Designing a minibinder against the copper chaperone PCu(A)C

The target is the copper chaperone PCu(A)C from Rhodobacterales, shown here as a sequence that may be one domain of the protein. Chaperones of this family carry copper toward cytochrome c oxidase. The binder is a minibinder of 64 residues, and the run changes it by one or two residues at a time, always starting from the best design so far. Every structure and every outcome described here is a model's prediction, not a laboratory measurement, and whether any of these designs really binds is unknown.

Target sequence: MKHFIAAAVLAMAPLATSGTAHEFELGSLSIDHPMAFETAPSARAGAGYLTVTNNGEEVDRLIEVRADFPKVGIHGMKDEDGVMKMYPLENGVEIPAGETVELTPGGMHVMFMGITDGPLEEGEKIPATLVFEKAGEIEVEFNIEKRPEHGETHEH
Starting binder sequence: MKFDKPIKFKKILGDKEYDFEAFQLDNFAFVAVDINNEIKFFPIYYEDGDVYFKFKNKKIRVKR

The site on the target is a sheet surface edged by loops. Its strands present a greasy, methionine-rich face, with M77, V83, M84, M86, M111 and M113 alongside F37, A45, G46, A47 and Y49. Charge comes from K71 and K85, and H75 and H109 add polar rings. The loops contribute A40 to R44, P105, G106, G114, R147, P148 and H150.

The starting binder lays its own strands against this face. In the model, its F28 and F30 sit on M77, with F28 also touching M84 and F30 reaching K85 and M86. Its L25 covers A47, F41 covers M86, M111 and M113, and I39 meets M113. Toward one edge, P43 and Y45 rest on V83, and P43 also touches K85. The one salt bridge joins the binder's E21 to the target's R44.

The first step combines D26->P, in a binder loop, with F41->I, on strand 4. Computed for the pair: weaker binding to the target, so the starting design stays the best so far. Before the edits, D26 only grazes P105, while F41 lies across M86, M111 and M113. The model gives no reliable placement for the variant, so its new contacts can't be read. Isoleucine is greasy but has no aromatic ring, and losing that broad surface may contribute; the pair doesn't show which edit matters.

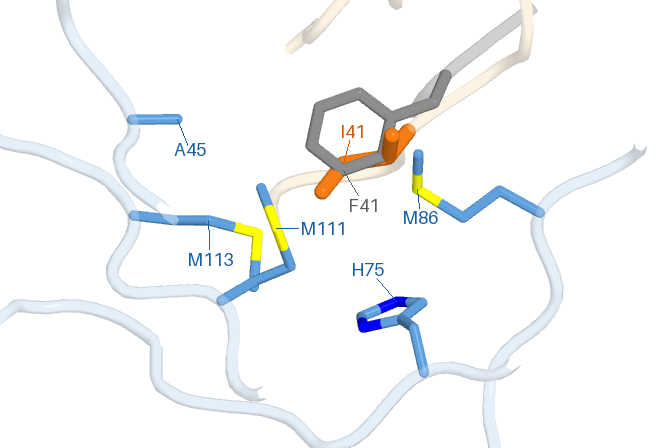
Close-up of F41->I, with the old side chain in gray, the new one in orange and target residues A45, H75, M86, M111 and M113 in blue. These views use one predicted model apiece and draw its polar contacts as dashes; the description keeps to bonds found in a majority of the models.

The next step is P6->A, in a loop near the binder's N-terminus. The predicted consequence is preserved binding, and the edit is not carried forward. P6 has no lasting contact with the target, and A6 makes only a slight one with S42. A small side chain at the margin probably has little to gain or lose here.

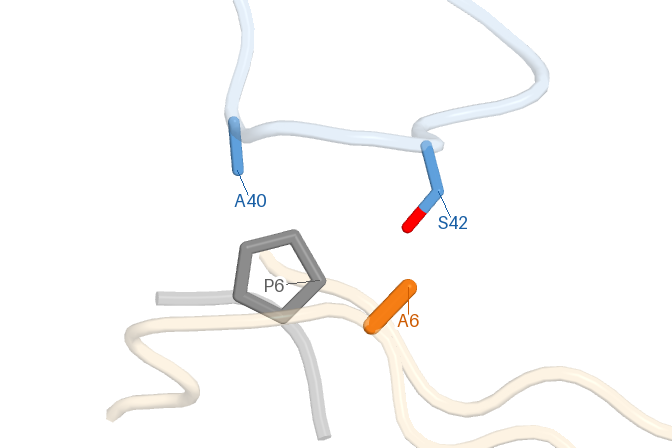
Close-up of P6->A, with target residues A40 and S42.

Then D34->I on strand 3 is paired with F41->N on strand 4. Following these edits, the binder is predicted to bind the target less tightly, and the best design so far is unchanged. D34 has no stable partner at this stage, whereas F41 still covers M86, M111 and M113. The variant's interface is not modelled with confidence. Asparagine is polar and lacks the ring, which plausibly suits those methionines poorly, though D34->I may share the blame.

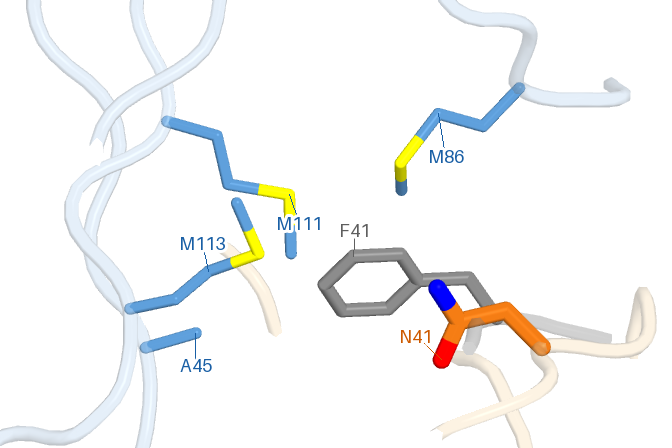
Close-up of F41->N, with target residues A45, M86, M111 and M113.

The following step joins E21->V on strand 2 to F28->P on strand 3. For this variant, the interface with the target is predicted to bind worse, and neither edit is kept. E21 starts in its salt bridge with R44, and F28 starts against M77 and M84. Valine can't carry the charge and proline can't supply the ring, so either loss could contribute. The variant's uncertain pose doesn't separate them.

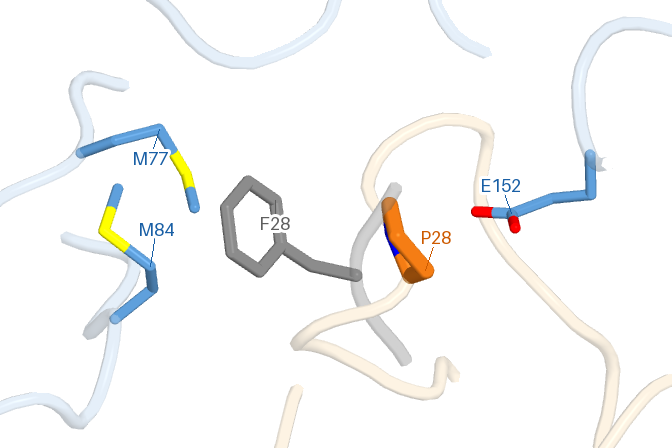
Close-up of F28->P, with target residues M77, M84 and E152.

Attention moves to the N-terminal loop with K2->Y and F3->L. In this model, the two edits appear to leave the binder better at binding the target, and both are carried forward. K2 has no steady contact beforehand; Y2 comes lightly against A40, R147 and H150. Position 3 is without a stable target contact both before and after. An aromatic ring at position 2 may offer these loops more surface than lysine does, but the contacts are slight and the edits came together, so the credit stays shared.

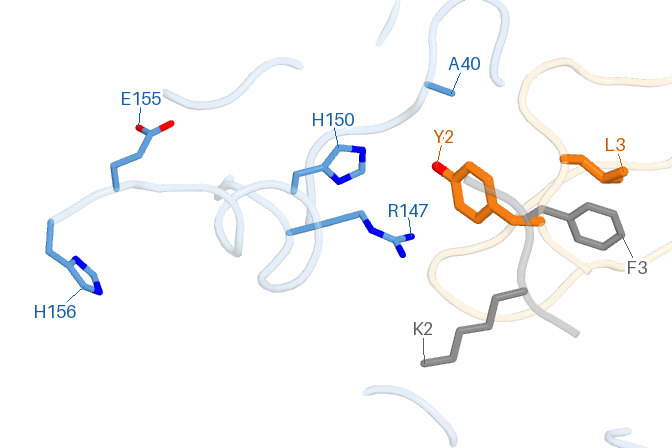
Close-up of K2->Y and F3->L, with target residues A40, R147, H150, E155 and H156.

On that new background comes F28->Y alone. With it, the binder is predicted to bind the target as before, so F28 stays. Phenylalanine and tyrosine both lie against M77, M84 and G106. The shared ring probably explains the tolerance, with the added hydroxyl bringing no clear benefit.

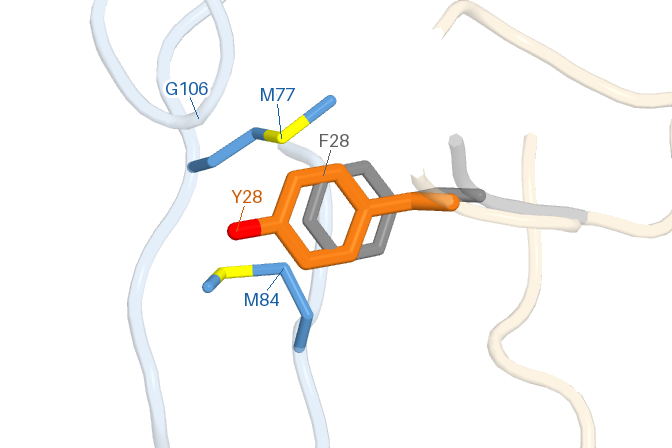
Close-up of F28->Y, with target residues M77, M84 and G106.

Next is F30->G, also on strand 3. Computed for this edit: much weaker binding to the target, and it is dropped. F30 is packed on M77 and M86 in the best design so far. Glycine has no side chain to cover those methionines, which likely accounts for much of the loss, although the model doesn't settle on a pose for the variant.

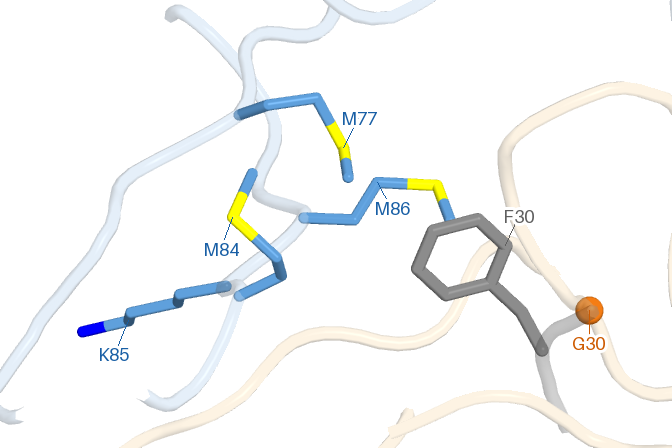
Close-up of F30->G, with target residues M77, M84, K85 and M86.

D34->E then lengthens an acidic side chain by one carbon. The predicted consequence is preserved binding, and D34 remains. Neither acid holds a steady target contact in this comparison. Elsewhere the binder's F41 gives up its contact with H75, apparently without a net cost.

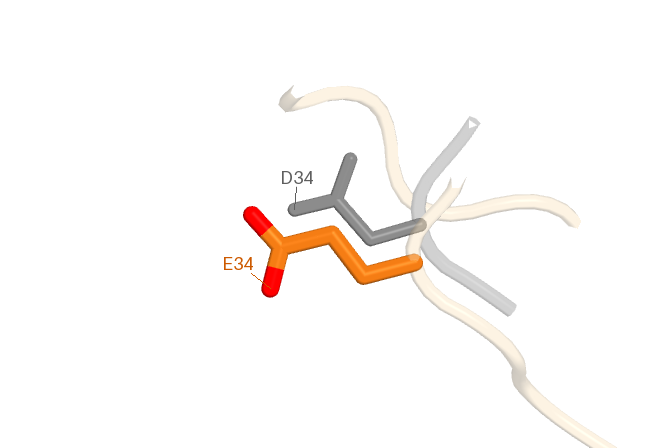
Close-up of D34->E, where no target residue is close enough to be drawn.

The next edit is L25->Y on strand 2. Following it, the binder is predicted to bind the target far less tightly, so L25 is retained. Leucine sits against G46, A47 and M111, two of them very small residues. Tyrosine is much bulkier and may not fit in the same space; the model finds no dependable arrangement for it.

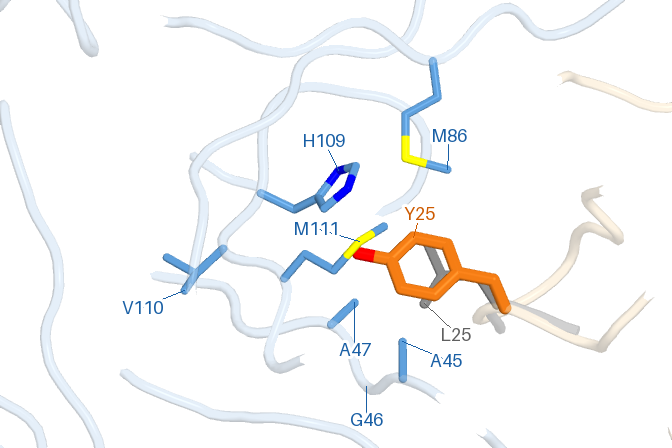
Close-up of L25->Y, with target residues A45, G46, A47, M86, H109, V110 and M111.

Now E21->R and D26->Q are tried together. For this variant, the interface is predicted to bind far worse, and the best design so far stands. E21 lies against R44. D26 has become a busier residue than it was at the start: it packs on and hydrogen-bonds to Y49, while its backbone hydrogen-bonds to R147. Placing a positive arginine where E21 faced the positive R44 should be unfavorable, but D26->Q could matter as much, and the variant's contacts are not resolved.

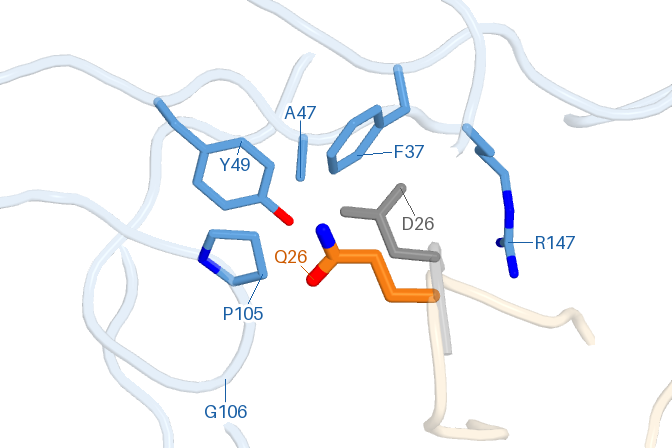
Close-up of D26->Q, laid onto the earlier design's pose, with target residues F37, A47, Y49, P105, G106 and R147.

A gentler pair follows: E21->D and F30->Y. In this model, they appear to leave the binder worse at binding the target, and they are set aside. E21 had been touching R44, and F30 had been covering M77 and M86. Tyrosine keeps the ring but adds a polar hydroxyl, which may sit poorly among methionines. Aspartate is also shorter than glutamate, so the loss can't be assigned to one position, and the predicted pose is again unsure.

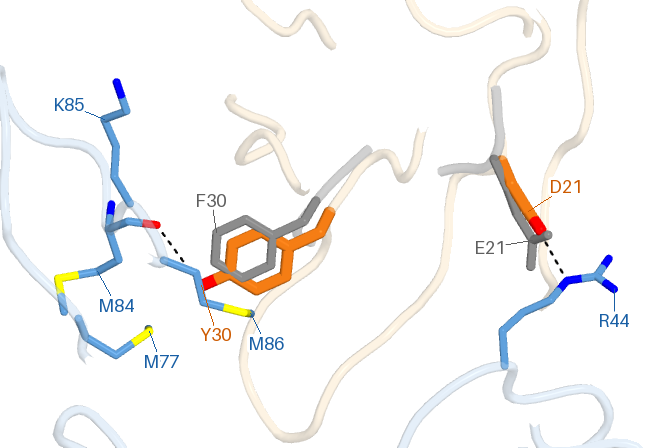
Close-up of F30->Y and E21->D, with target residues R44, M77, M84, K85 and M86.

Strand 2 is revisited with Q24->H and L25->F. With both, the binder is predicted to bind the target far less readily, and neither is carried forward. Q24 merely skims A45, while L25 rests on G46, A47 and M111. Phenylalanine is greasy like leucine but larger, so bulk is a plausible problem. Q24->H clouds that reading, as does the lack of a trustworthy pose.

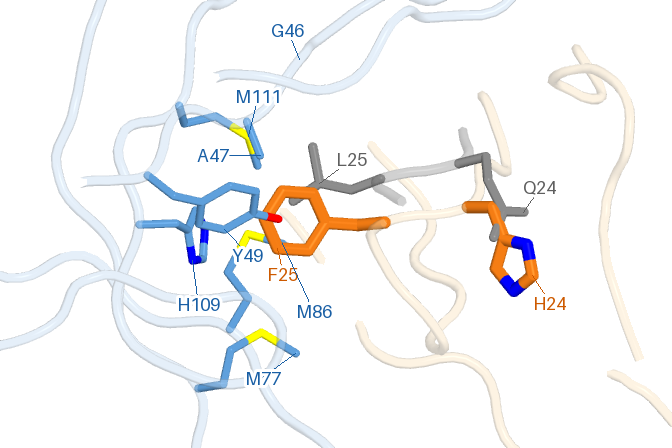
Close-up of L25->F and Q24->H, with target residues G46, A47, Y49, M77, M86, H109 and M111.

N27->L, in the loop after strand 2, comes next. Computed for this edit: tighter binding to the target, and L27 joins the best design so far. N27 brushes R147, yet L27 shows no steady contact of its own in this model. Changes appear elsewhere: Y2 gains a hydrogen bond to R147, and A32 comes against R44. These may help, but the contacts at position 27 don't explain the gain.

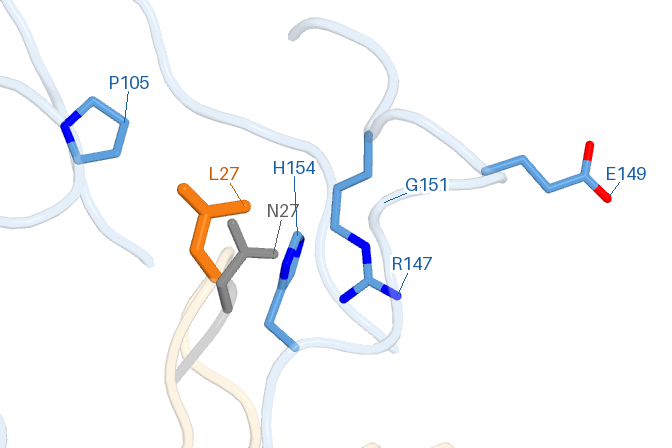
Close-up of N27->L, with target residues P105, R147, E149, G151 and H154.

The next step pairs A29->Y on strand 3 with Y46->K on strand 5. The predicted consequence is weakened binding, and both are left out. Neither position has a steady target contact before or after. L25 gains A45, but Y2 loses its hydrogen bond to R147 and A32 loses its packing on R44. Those losses fit the outcome without showing which edit causes them.

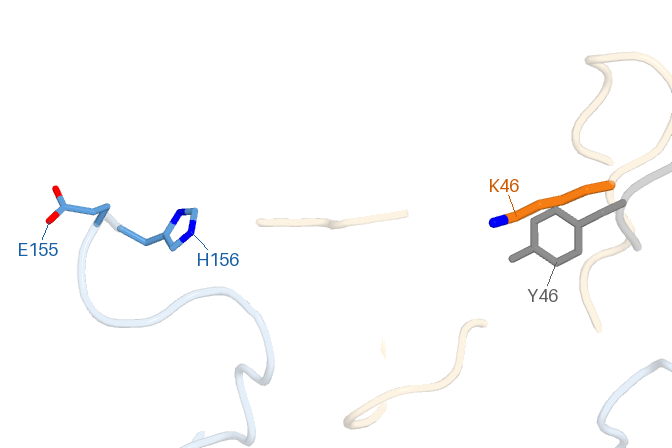
Close-up of Y46->K, with target residues E155 and H156.

I39->M on strand 4 follows. After this edit, the binder is predicted to bind the target more tightly, and M39 is carried forward. I39 packs on M113; M39 keeps that contact and adds R44. Methionine's longer, flexible side chain may help it span both. Around it, F41 gains A45 but loses H75, and A32 no longer packs on R44.

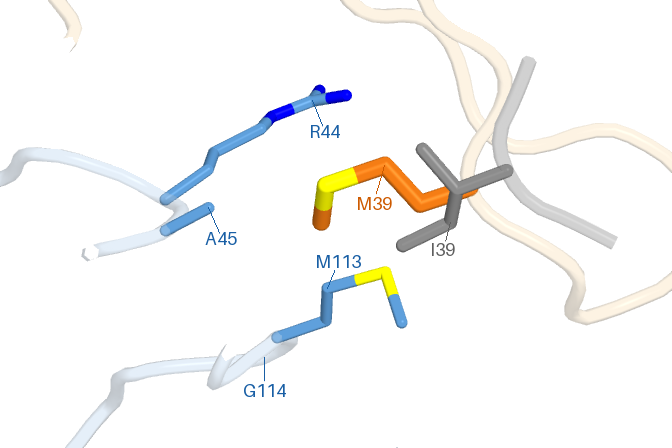
Close-up of I39->M, with target residues R44, A45, M113 and G114.

F28->Y now returns, together with A32->S, both on strand 3. For this variant, the interface is predicted to bind better, and both edits are kept. Y28 lies on M77, M84 and G106 just as F28 does, and S32 only skirts R44, much as A32 did. The contacts therefore don't explain the gain. F28->Y made no clear difference alone on an earlier background, so A32->S, the combination or the changed background could be responsible.

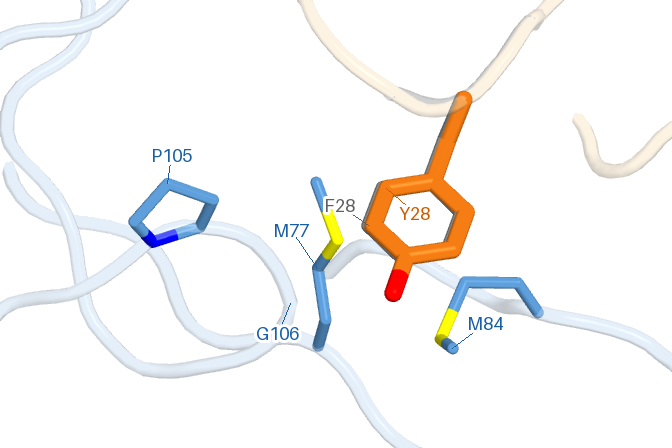
Close-up of F28->Y, with target residues M77, M84, P105 and G106.

This last variant is the overall best, and it is predicted to bind far better than the starting design. It carries K2->Y, F3->L, N27->L, F28->Y, A32->S and I39->M. Its modelled interface is confident. L27 now packs on P105 and P148, Y2 rests on H150, and D34 forms a salt bridge with R44. E38 forms another with K71.

Final binder sequence: MYLDKPIKFKKILGDKEYDFEAFQLDLYAFVSVDINNEMKFFPIYYEDGDVYFKFKNKKIRVKR

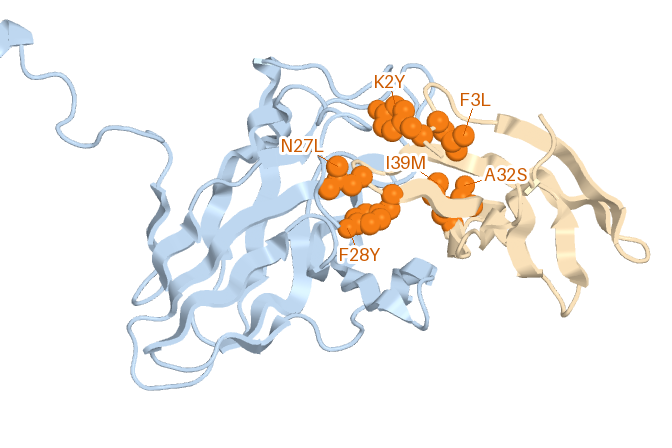
The whole final complex, with the target in pale blue, the binder in pale orange and the side chains that differ from the start as orange spheres.

What the predictions favor is a greasy, well-fitted center with selected polar contacts around it. At position 30, keep phenylalanine over M77 and M86: glycine is far worse, and tyrosine is worse in a pair with E21->D. Position 28 accepts either phenylalanine or tyrosine against M77, M84 and G106, while proline fares worse alongside E21->V. Position 25 favors leucine beside G46 and A47; tyrosine fails badly alone, and phenylalanine does so with Q24->H. At position 41, phenylalanine suits M86, M111 and M113, though its poorer replacements, isoleucine and asparagine, were tried only in pairs. Methionine is preferred to isoleucine at position 39, where it meets R44 and M113.

Around that center, leucine is favored over asparagine at position 27, and tyrosine at position 2 belongs to a helpful pair. Acidic D26 beside Y49 is worth keeping, with the caution that both its replacements came with other edits. The same doubt covers E21, but acidic side chains near R44 and K71 make chemical sense. P43 and Y45 pack around V83 in the final model, yet neither was varied, so their importance remains untested. The main things to avoid are removing the ring at position 30 and crowding the small residues beneath L25.